Mutating a minibinder against a Bacteroidota thioredoxin family protein

Target, a thioredoxin family protein from Bacteroidota (possibly a single domain of it): MNPNWQELKAVGELPEIVLKSAERPQILFKHSTRCSISTMALNRLMKLDYAFFAQADFYYLDLIAHRDVSAAIADTFDVHHESPQVVVVMNGEATYDASHMEINVAELMTETARNS

Starting minibinder: QATPEERFQRKLRKWLKWLKALIAKLKAARGDPKKFAEDRAKVIAFIAFIIKQMKKHEEREKERKKKQQ

Co-folded model of the target and the binder:
Amino acid sequence: MNPNWQELKAVGELPEIVLKSAERPQILFKHSTRCSISTMALNRLMKLDYAFFAQADFYYLDLIAHRDVSAAIADTFDVHHESPQVVVVMNGEATYDASHMEINVAELMTETARNS
Amino acid sequence: QATPEERFQRKLRKWLKWLKALIAKLKAARGDPKKFAEDRAKVIAFIAFIIKQMKKHEEREKERKKKQQ
């Protein structure tokens, strides 16, 4: 796994993510391990430029293993749950989200930089 | 359709609920000086975060009302 990616396993990790989002973007990727579209999206995100990874914190969530965390993300940031889904959090708020085939590396980079 | 104030108040209530949980963890760490210091710093930082967001919200509301004039 890219050293800038962190596995998100518990609801209790969300307060620290919110805190960090005031300083740098927090990017949450919700992955469905049984879904080929989700796996393709993950593989594309893992190929992001390391310079971009230095500007944000990245989290990987296994949706099947941690449905409570997925529900908490949707509730906390007021984002309708989708699978797969990427969510960018800044200043405690979701500033961007994309799901399914809409997950796009270039758009993610643009929206993360625009809101930082 | 929630107003900007209603959306902010909902977020604030969630953040305050989490602050309470962080404080409970801090109290539970009293027997471990290193863990207690770490958890205390997290509580203090989260309070500062909440205060900063409240000030930003007030500034946004002032600007919104100014544009309505």
């Amino acid at each position: 796994m890219n050293p800038n990616w962190q596995e998100l396993k518990a609801v209790g990790e969300l307060p620290e993510i919110v805190l960090k989002s005031a300083e740098r973007p927090q990017i949450l990727f919700k992955h469905s391990t049984r879904c080929s579209i989700s796996t393709m999206a993950l593989n594309r995100l893992m190929k992001l430029d390391y310079a971009f990874f230095a500007q944000a914190d990245f989290y990987y969530l296994d949706l099947i293993a941690h449905r409570d965390v997925s529900a908490a993300i949707a509730d906390t940031f007021d984002v309708h749950h989708e699978s797969p889904q990427v969510v960018v959090v800044m200043n405690g708020e979701a500033t961007y989200d994309a799901s399914h085939m809409e997950i796009n590396v270039a758009e993610l980079m643009t929206e993360t930089a625009r809101n930082s | 359709q929630a107003t900007p104030e209603e959306r902010f108040q909902r977020k604030l209530r969630k953040w305050l609920k989490w602050l309470k949980a962080l404080i409970a963890k801090l109290k539970a760490a009293r027997g471990d000086p290193k863990k207690f210091a770490e958890d205390r710093a997290k509580v203090i930082a989260f309070i500062a975060f909440i205060i900063k967001q409240m000030k930003k919200h007030e500034e946004r509301e002032k600007e919104r009302k100014k544009k309505q004039q």

Every structure and every effect on binding described here is computed, and none is measured.

1. Could p.Arg60Ala give the binder a tighter predicted hold on the target? Result: No, the modelled hold stays similar. The mutation trims a long, positive side chain in the binder's second helix to a methyl group. Neither the starting design nor this variant can be placed reliably on the target, so there are no contacts to compare. The starting design remains the baseline, the best design so far.

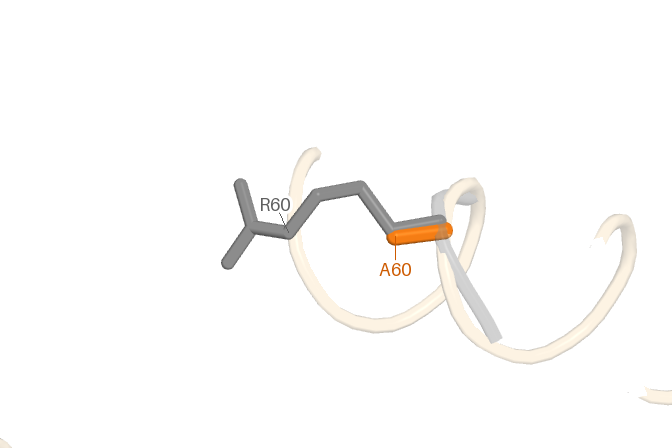
The p.Arg60Ala site, with the old binder laid onto the new pose, the old side chain gray and the new one orange; target residues, blue in close-ups, are too distant to be drawn. These views use one predicted model apiece and draw its polar contacts as dashes; the text counts only contacts that most of the models share.

2. Had the binder carried p.Lys11Asn and p.Phe49Ser, would it be expected to hold the target more firmly? Result: No, the predicted hold is less firm. The first helix loses a positive charge, and the second trades an aromatic ring for a small polar group. Either loss could matter, but they come together and the binding position is uncertain before and after. Both mutations are dropped.

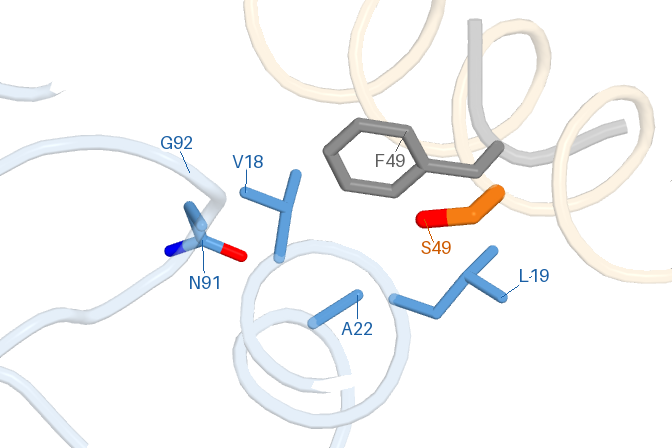
The p.Phe49Ser site with target Val18, Leu19, Ala22, Asn91 and Gly92.

3. Should p.Lys14Ser be considered a predicted gain-of-binding variant? Result: No, computed binding is neutral. Serine lacks the reach and charge of lysine at this first-helix position. Because neither version docks convincingly, the tie says little about what lysine could offer in a settled interface. Lys14 stays.

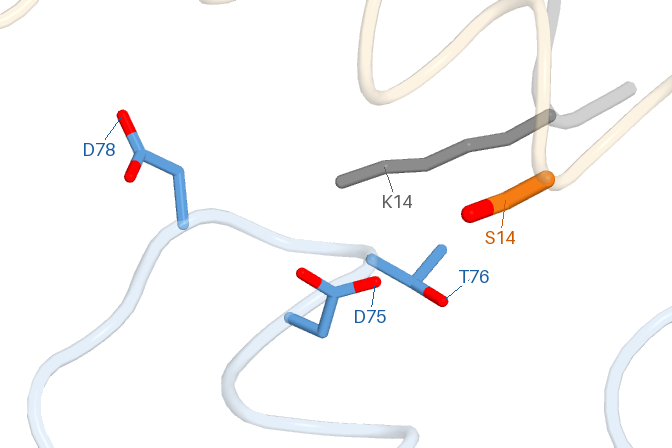
The p.Lys14Ser site with target Asp75, Thr76 and Asp78.

4. Does the p.Lys56Ala variant lose predicted affinity for the target? Result: No, modelled affinity is preserved. The lysine, in the second helix, has no trustworthy placement against the target, and the alanine makes no consistent contact with it. The baseline is unchanged.

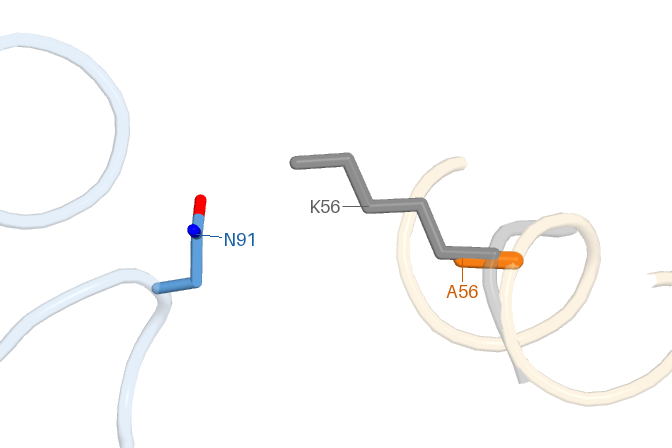
The p.Lys56Ala site with target Asn91.

5. Which direction does the computed affinity move with p.Leu22Val and p.Gln53Glu? Result: Downward, according to the prediction. Valine is shorter than leucine and less suited to the first helix, while glutamate adds a negative charge to the second. With docking unresolved in both designs, contacts cannot show which change is responsible. Neither is kept.

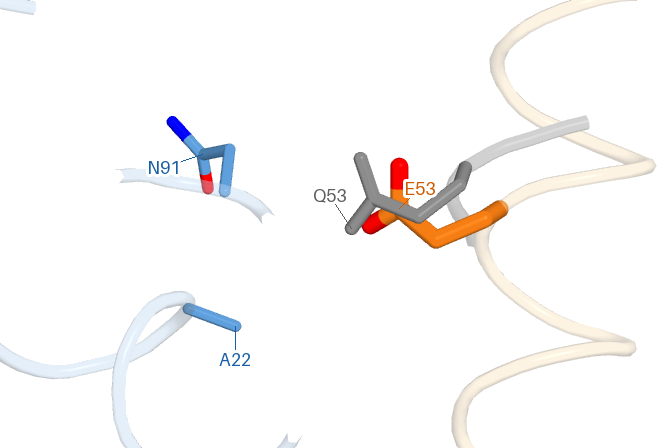
The p.Gln53Glu site with target Ala22 and Asn91.

6. Could p.Ala45Pro with p.Phe49Arg tighten the modelled hold on the target? Result: No, a looser hold is predicted. Both lie in the second helix, where proline may disrupt backbone hydrogen bonding and arginine puts a charge in place of a nonpolar ring. These are plausible costs, but the variant does not separate them and still has no dependable binding position. The pair is set aside.

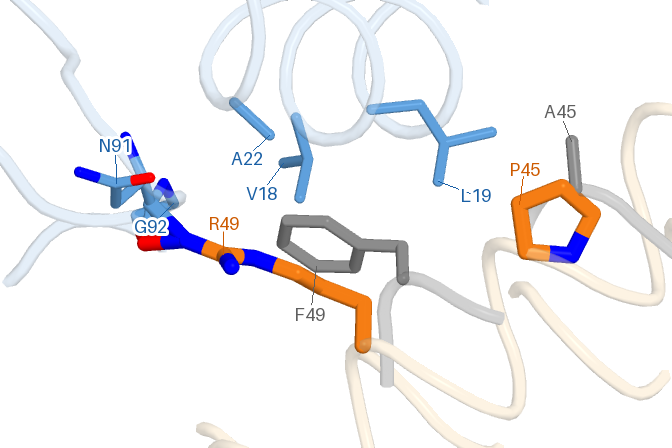
The p.Phe49Arg and p.Ala45Pro sites with target Val18, Leu19, Ala22, Asn91 and Gly92.

7. With p.Ala45Ser, would the binder be expected to hold on more firmly? Result: No, the predicted hold is about as firm as before. The alanine's placement is uncertain in the baseline, whereas the serine rests against target Leu19. A small side chain appears to fit here, although a hydroxyl has little to offer a leucine. Ala45 is retained.

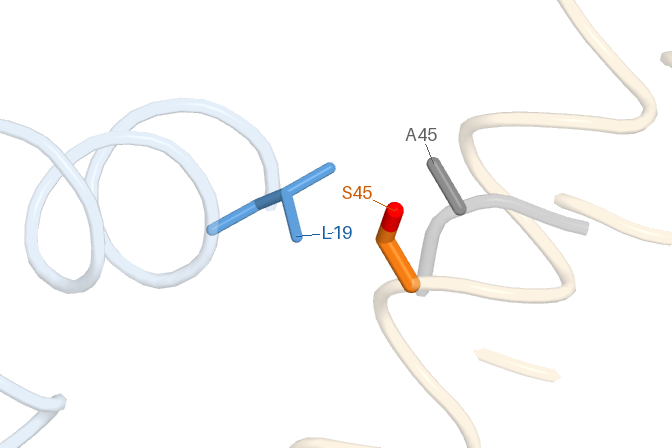
The p.Ala45Ser site with target Leu19.

8. Should p.Phe46Arg with p.Lys56Gln count as a gain-of-binding variant in the prediction? Result: No, it loses predicted binding. The second helix exchanges an aromatic ring for a charge at one site and loses a charge at the other. Since alanine is tolerated at position 56, suspicion falls on the loss of Phe46, but that mutation is not tested alone and neither design docks reliably. Both are discarded.

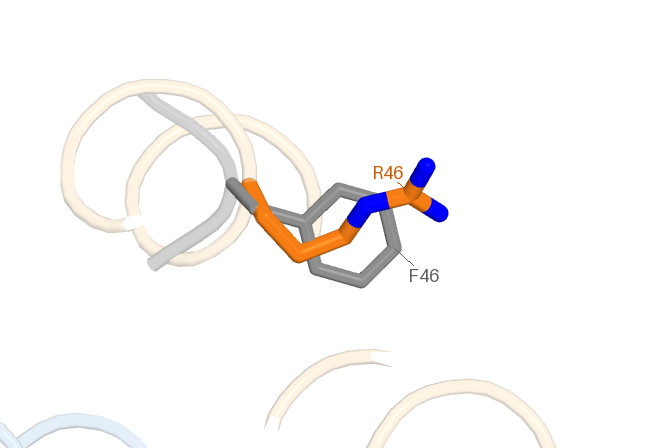
The p.Phe46Arg site, with the old binder laid onto the new pose and no target residue close enough to be drawn.

9. Does the p.Arg60Met variant lose modelled affinity? Result: No, predicted affinity is preserved. Methionine keeps much of arginine's length without its charge, and the binder's placement remains unclear. Alanine also ties here, suggesting that this second-helix position is not what limits the design. Arg60 stays.

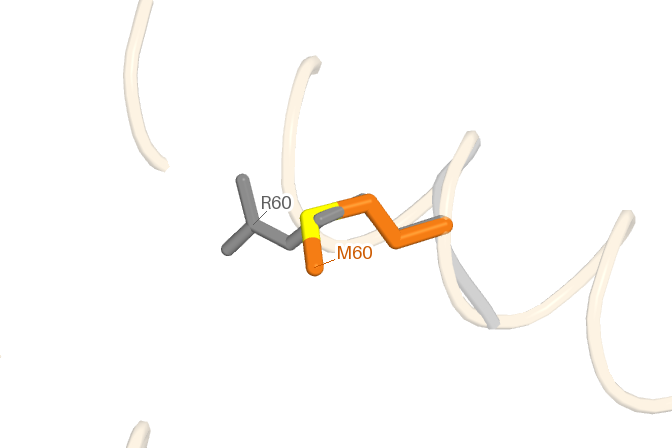
The p.Arg60Met site, with the old binder laid onto the new pose and no target residue near enough to show.

10. Which way does the predicted affinity move with p.Phe49Gly? Result: Downward, in the computed comparison. Glycine removes the side chain and makes the second helix more flexible. Neither design offers reliable contacts, but this mutation stands alone, and the variants with serine or arginine here also fall behind. Losing the large nonpolar ring is a likely common cost, and Phe49 is kept.

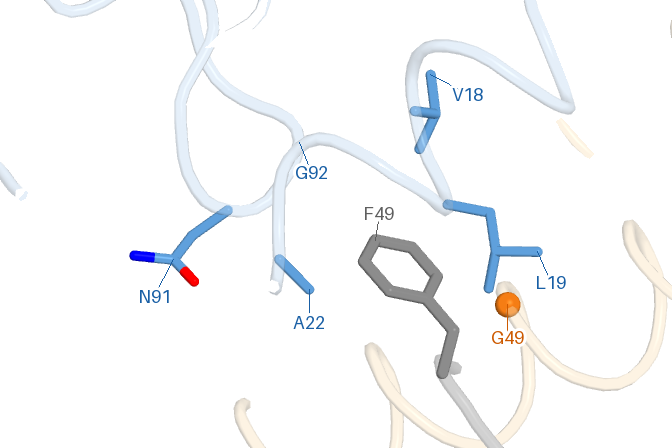
The p.Phe49Gly site with target Val18, Leu19, Ala22, Asn91 and Gly92.

11. Could p.Arg10Ile give the binder a tighter computed hold? Result: No, the predicted hold stays similar. A branched, nonpolar side chain replaces a positive one in the first helix. The binder finds no clear seat on the target either way, so no interaction can be called gained or lost. The baseline keeps Arg10.

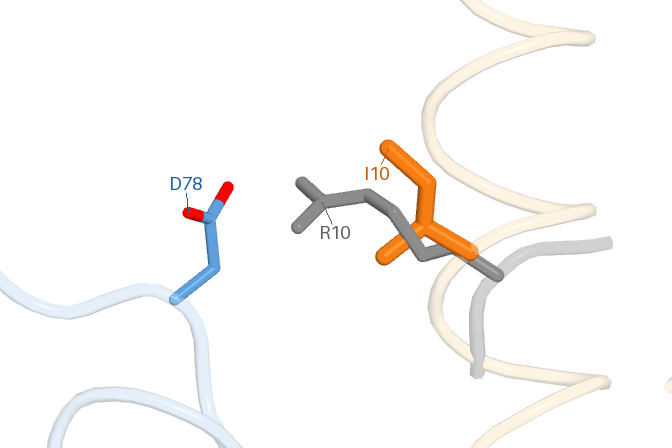
The p.Arg10Ile site with target Asp78.

12. Had the binder carried p.Trp18Met, would its modelled hold be firmer? Result: Yes, it is predicted to hold far more firmly. With tryptophan at this first-helix position, the binder has no reliable placement. With methionine it docks, and the new side chain nestles against target Leu14, Pro15, Val18 and Thr76. A slim, flexible, nonpolar chain probably adapts to this largely hydrophobic patch better than a broad, rigid ring. This variant becomes the baseline.

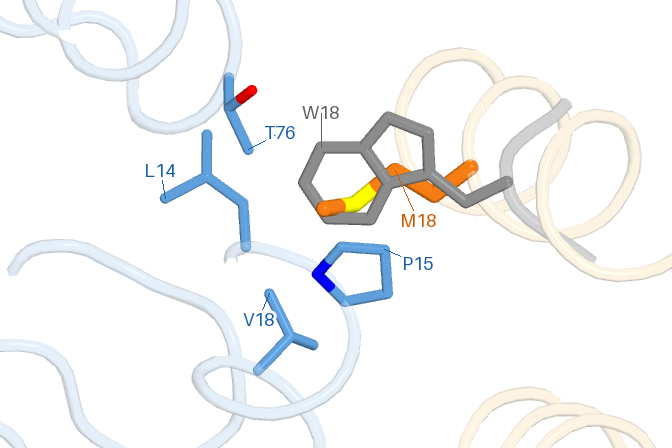
The p.Trp18Met site with target Leu14, Pro15, Val18 and Thr76.

13. Should p.Lys55Ala be considered a predicted gain-of-binding variant? Result: No, modelled binding is neutral. Neither lysine nor alanine at this second-helix position keeps in touch with the target, which probably explains why removing the charge matters little. The mutation is not carried forward.

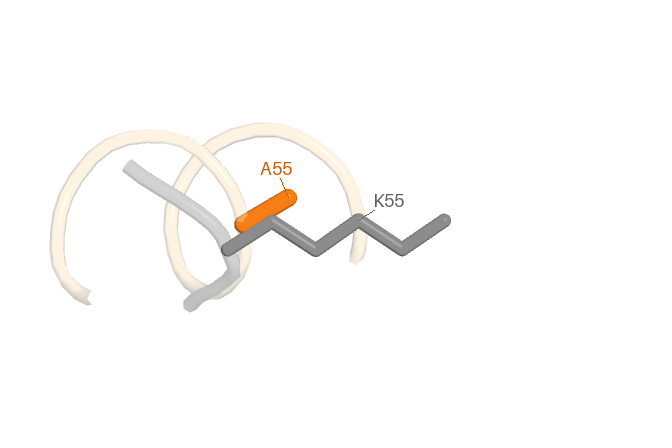
The p.Lys55Ala site, with no target residue close enough to be drawn.

14. Does the variant with p.Ala2Leu and p.Lys42Leu lose predicted affinity? Result: No, it gains predicted affinity. Position 2, in the binder's N-terminal loop, has no lasting target contact before or after. In the second helix, Lys42 grazes target Glu16 and Leu19, while Leu42 only brushes Leu19. Leucine may suit that nonpolar neighbor better, but such light contact does not explain the gain, and neither mutation is tested alone. Both join the baseline.

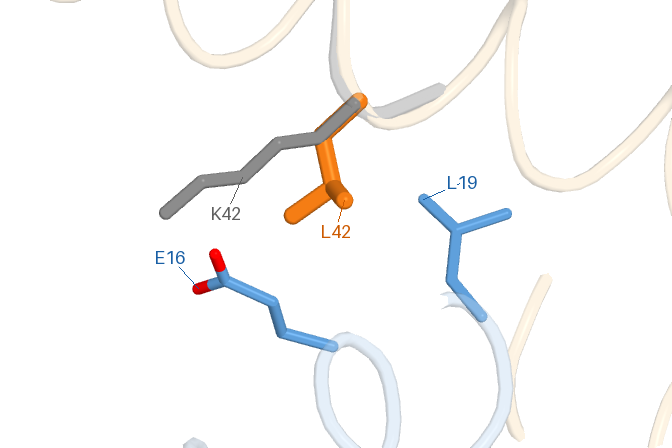
The p.Lys42Leu site with target Glu16 and Leu19.

15. Which direction does the modelled affinity move with p.Lys66Ala? Result: Nowhere; the predicted affinity stays about level. This position lies near the end of the second helix, and neither side chain engages the target consistently. Its charge appears dispensable, and the baseline stands.

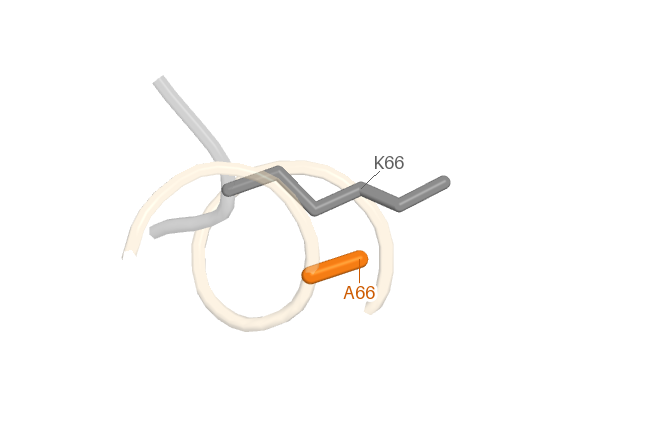
The p.Lys66Ala site, with no target residue near enough to show.

16. Could p.Glu5Asn and p.Val43Ile tighten the predicted hold? Result: No, the computed hold stays similar. The first helix loses a negative charge and the second gains a little nonpolar bulk. Neither position has a persistent target contact in either design, so the interface probably feels little of the change. Neither mutation is adopted.

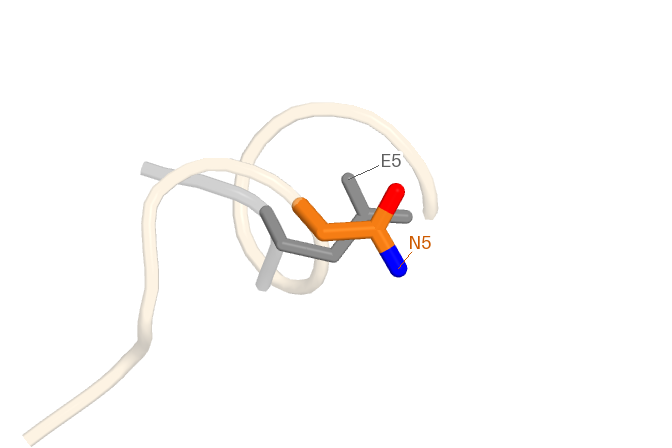
The p.Glu5Asn site, with no target residue close enough to be drawn.

17. With p.Met18Trp, would the baseline be expected to hold the target more firmly? Result: No, it is predicted to hold far less firmly. Tryptophan meets the same target residues as methionine: Leu14, Pro15, Val18 and Thr76. Nearby, however, binder Trp15 loses its hydrogen bond to the backbone of target Gly92. The bulkier ring may shift how the first helix sits, so touching the same residues need not mean fitting equally well. Met18 stays.

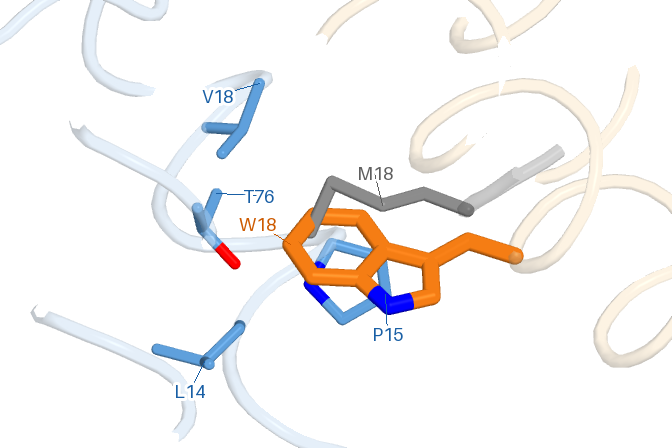
The p.Met18Trp site with target Leu14, Pro15, Val18 and Thr76.

18. Should p.Met18Asn with p.Phe46Ile be considered a predicted gain-of-binding variant? Result: No, it suffers a large loss of predicted binding. In the baseline, binder Met18 lies against target Leu14, Pro15, Val18 and Thr76, and binder Phe46 covers target Pro15, Val18 and Leu19. The variant can no longer be placed reliably. Short, polar asparagine probably suits this patch poorly, and isoleucine covers less of it than phenylalanine, but their shares of the loss are unknown. Both are rejected.

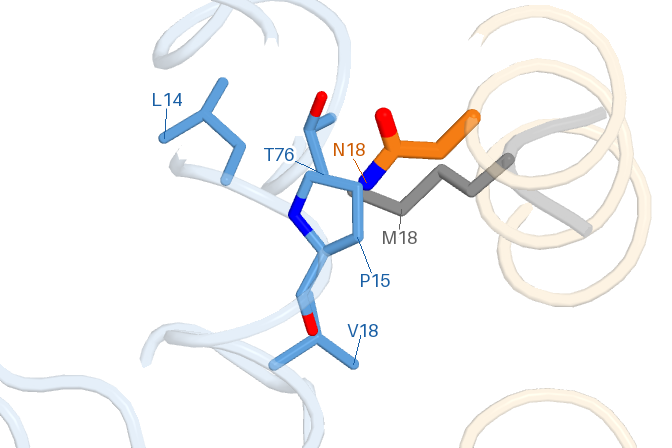
The p.Met18Asn site with target Leu14, Pro15, Val18 and Thr76.

The best design overall carries p.Ala2Leu, p.Trp18Met and p.Lys42Leu. It is predicted to bind far better than the starting design, and its interface is modelled with confidence.

Final minibinder: QLTPEERFQRKLRKWLKMLKALIAKLKAARGDPKKFAEDRALVIAFIAFIIKQMKKHEEREKERKKKQQ

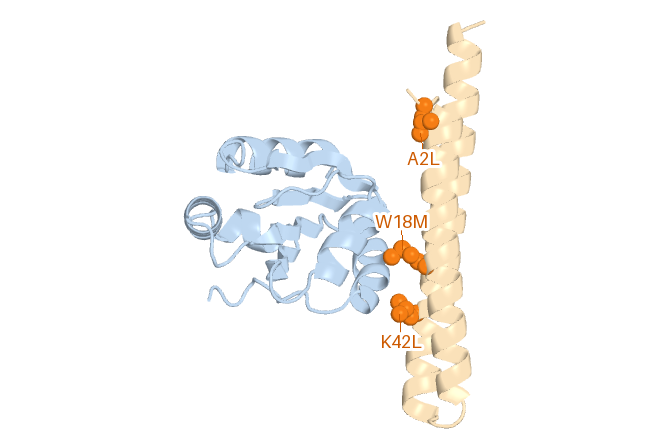
The whole final complex, with the target pale blue, the binder pale orange and the side chains that differ from the start as orange spheres.

What does this target want from a binder? The predictions favor nonpolar side chains over the target helix bearing Leu14, Pro15, Val18, Leu19 and Ala22. The clearest preference is for flexible methionine at binder position 18, which also reaches target Thr76. Around it, binder Leu22 meets Pro15, and the small Ala45 meets Leu19. Binder Phe46 spans target Pro15, Val18 and Leu19, while Phe49 covers target Val18, Leu19, Ala22 and Asn91. Leucines at binder positions 2 and 42 are favored as a pair, for unclear reasons.

Beside this patch, the model pairs positive binder residues with acidic target residues. Binder Arg10 forms a salt bridge with Asp78, and Lys11 forms one with Glu93. Binder Lys14 bridges to Asp75 and Asp78, hydrogen-bonds to the Asp75 backbone and leans on Thr76. Binder Trp15 rests on target Gly92 and hydrogen-bonds to its backbone. The value of these charges is inferred from the model, since their mutations are tried only before the binder docks reliably.

The predictions disfavor bulky tryptophan at binder position 18 and glycine in place of Phe49. On weaker evidence from paired mutations, they also argue against polar or charged residues at binder positions 18, 46 and 49, and against proline at 45. They favor keeping the nonpolar center closely fitted, and show little benefit from the changes tried at binder positions 5, 43, 55, 56, 60 and 66.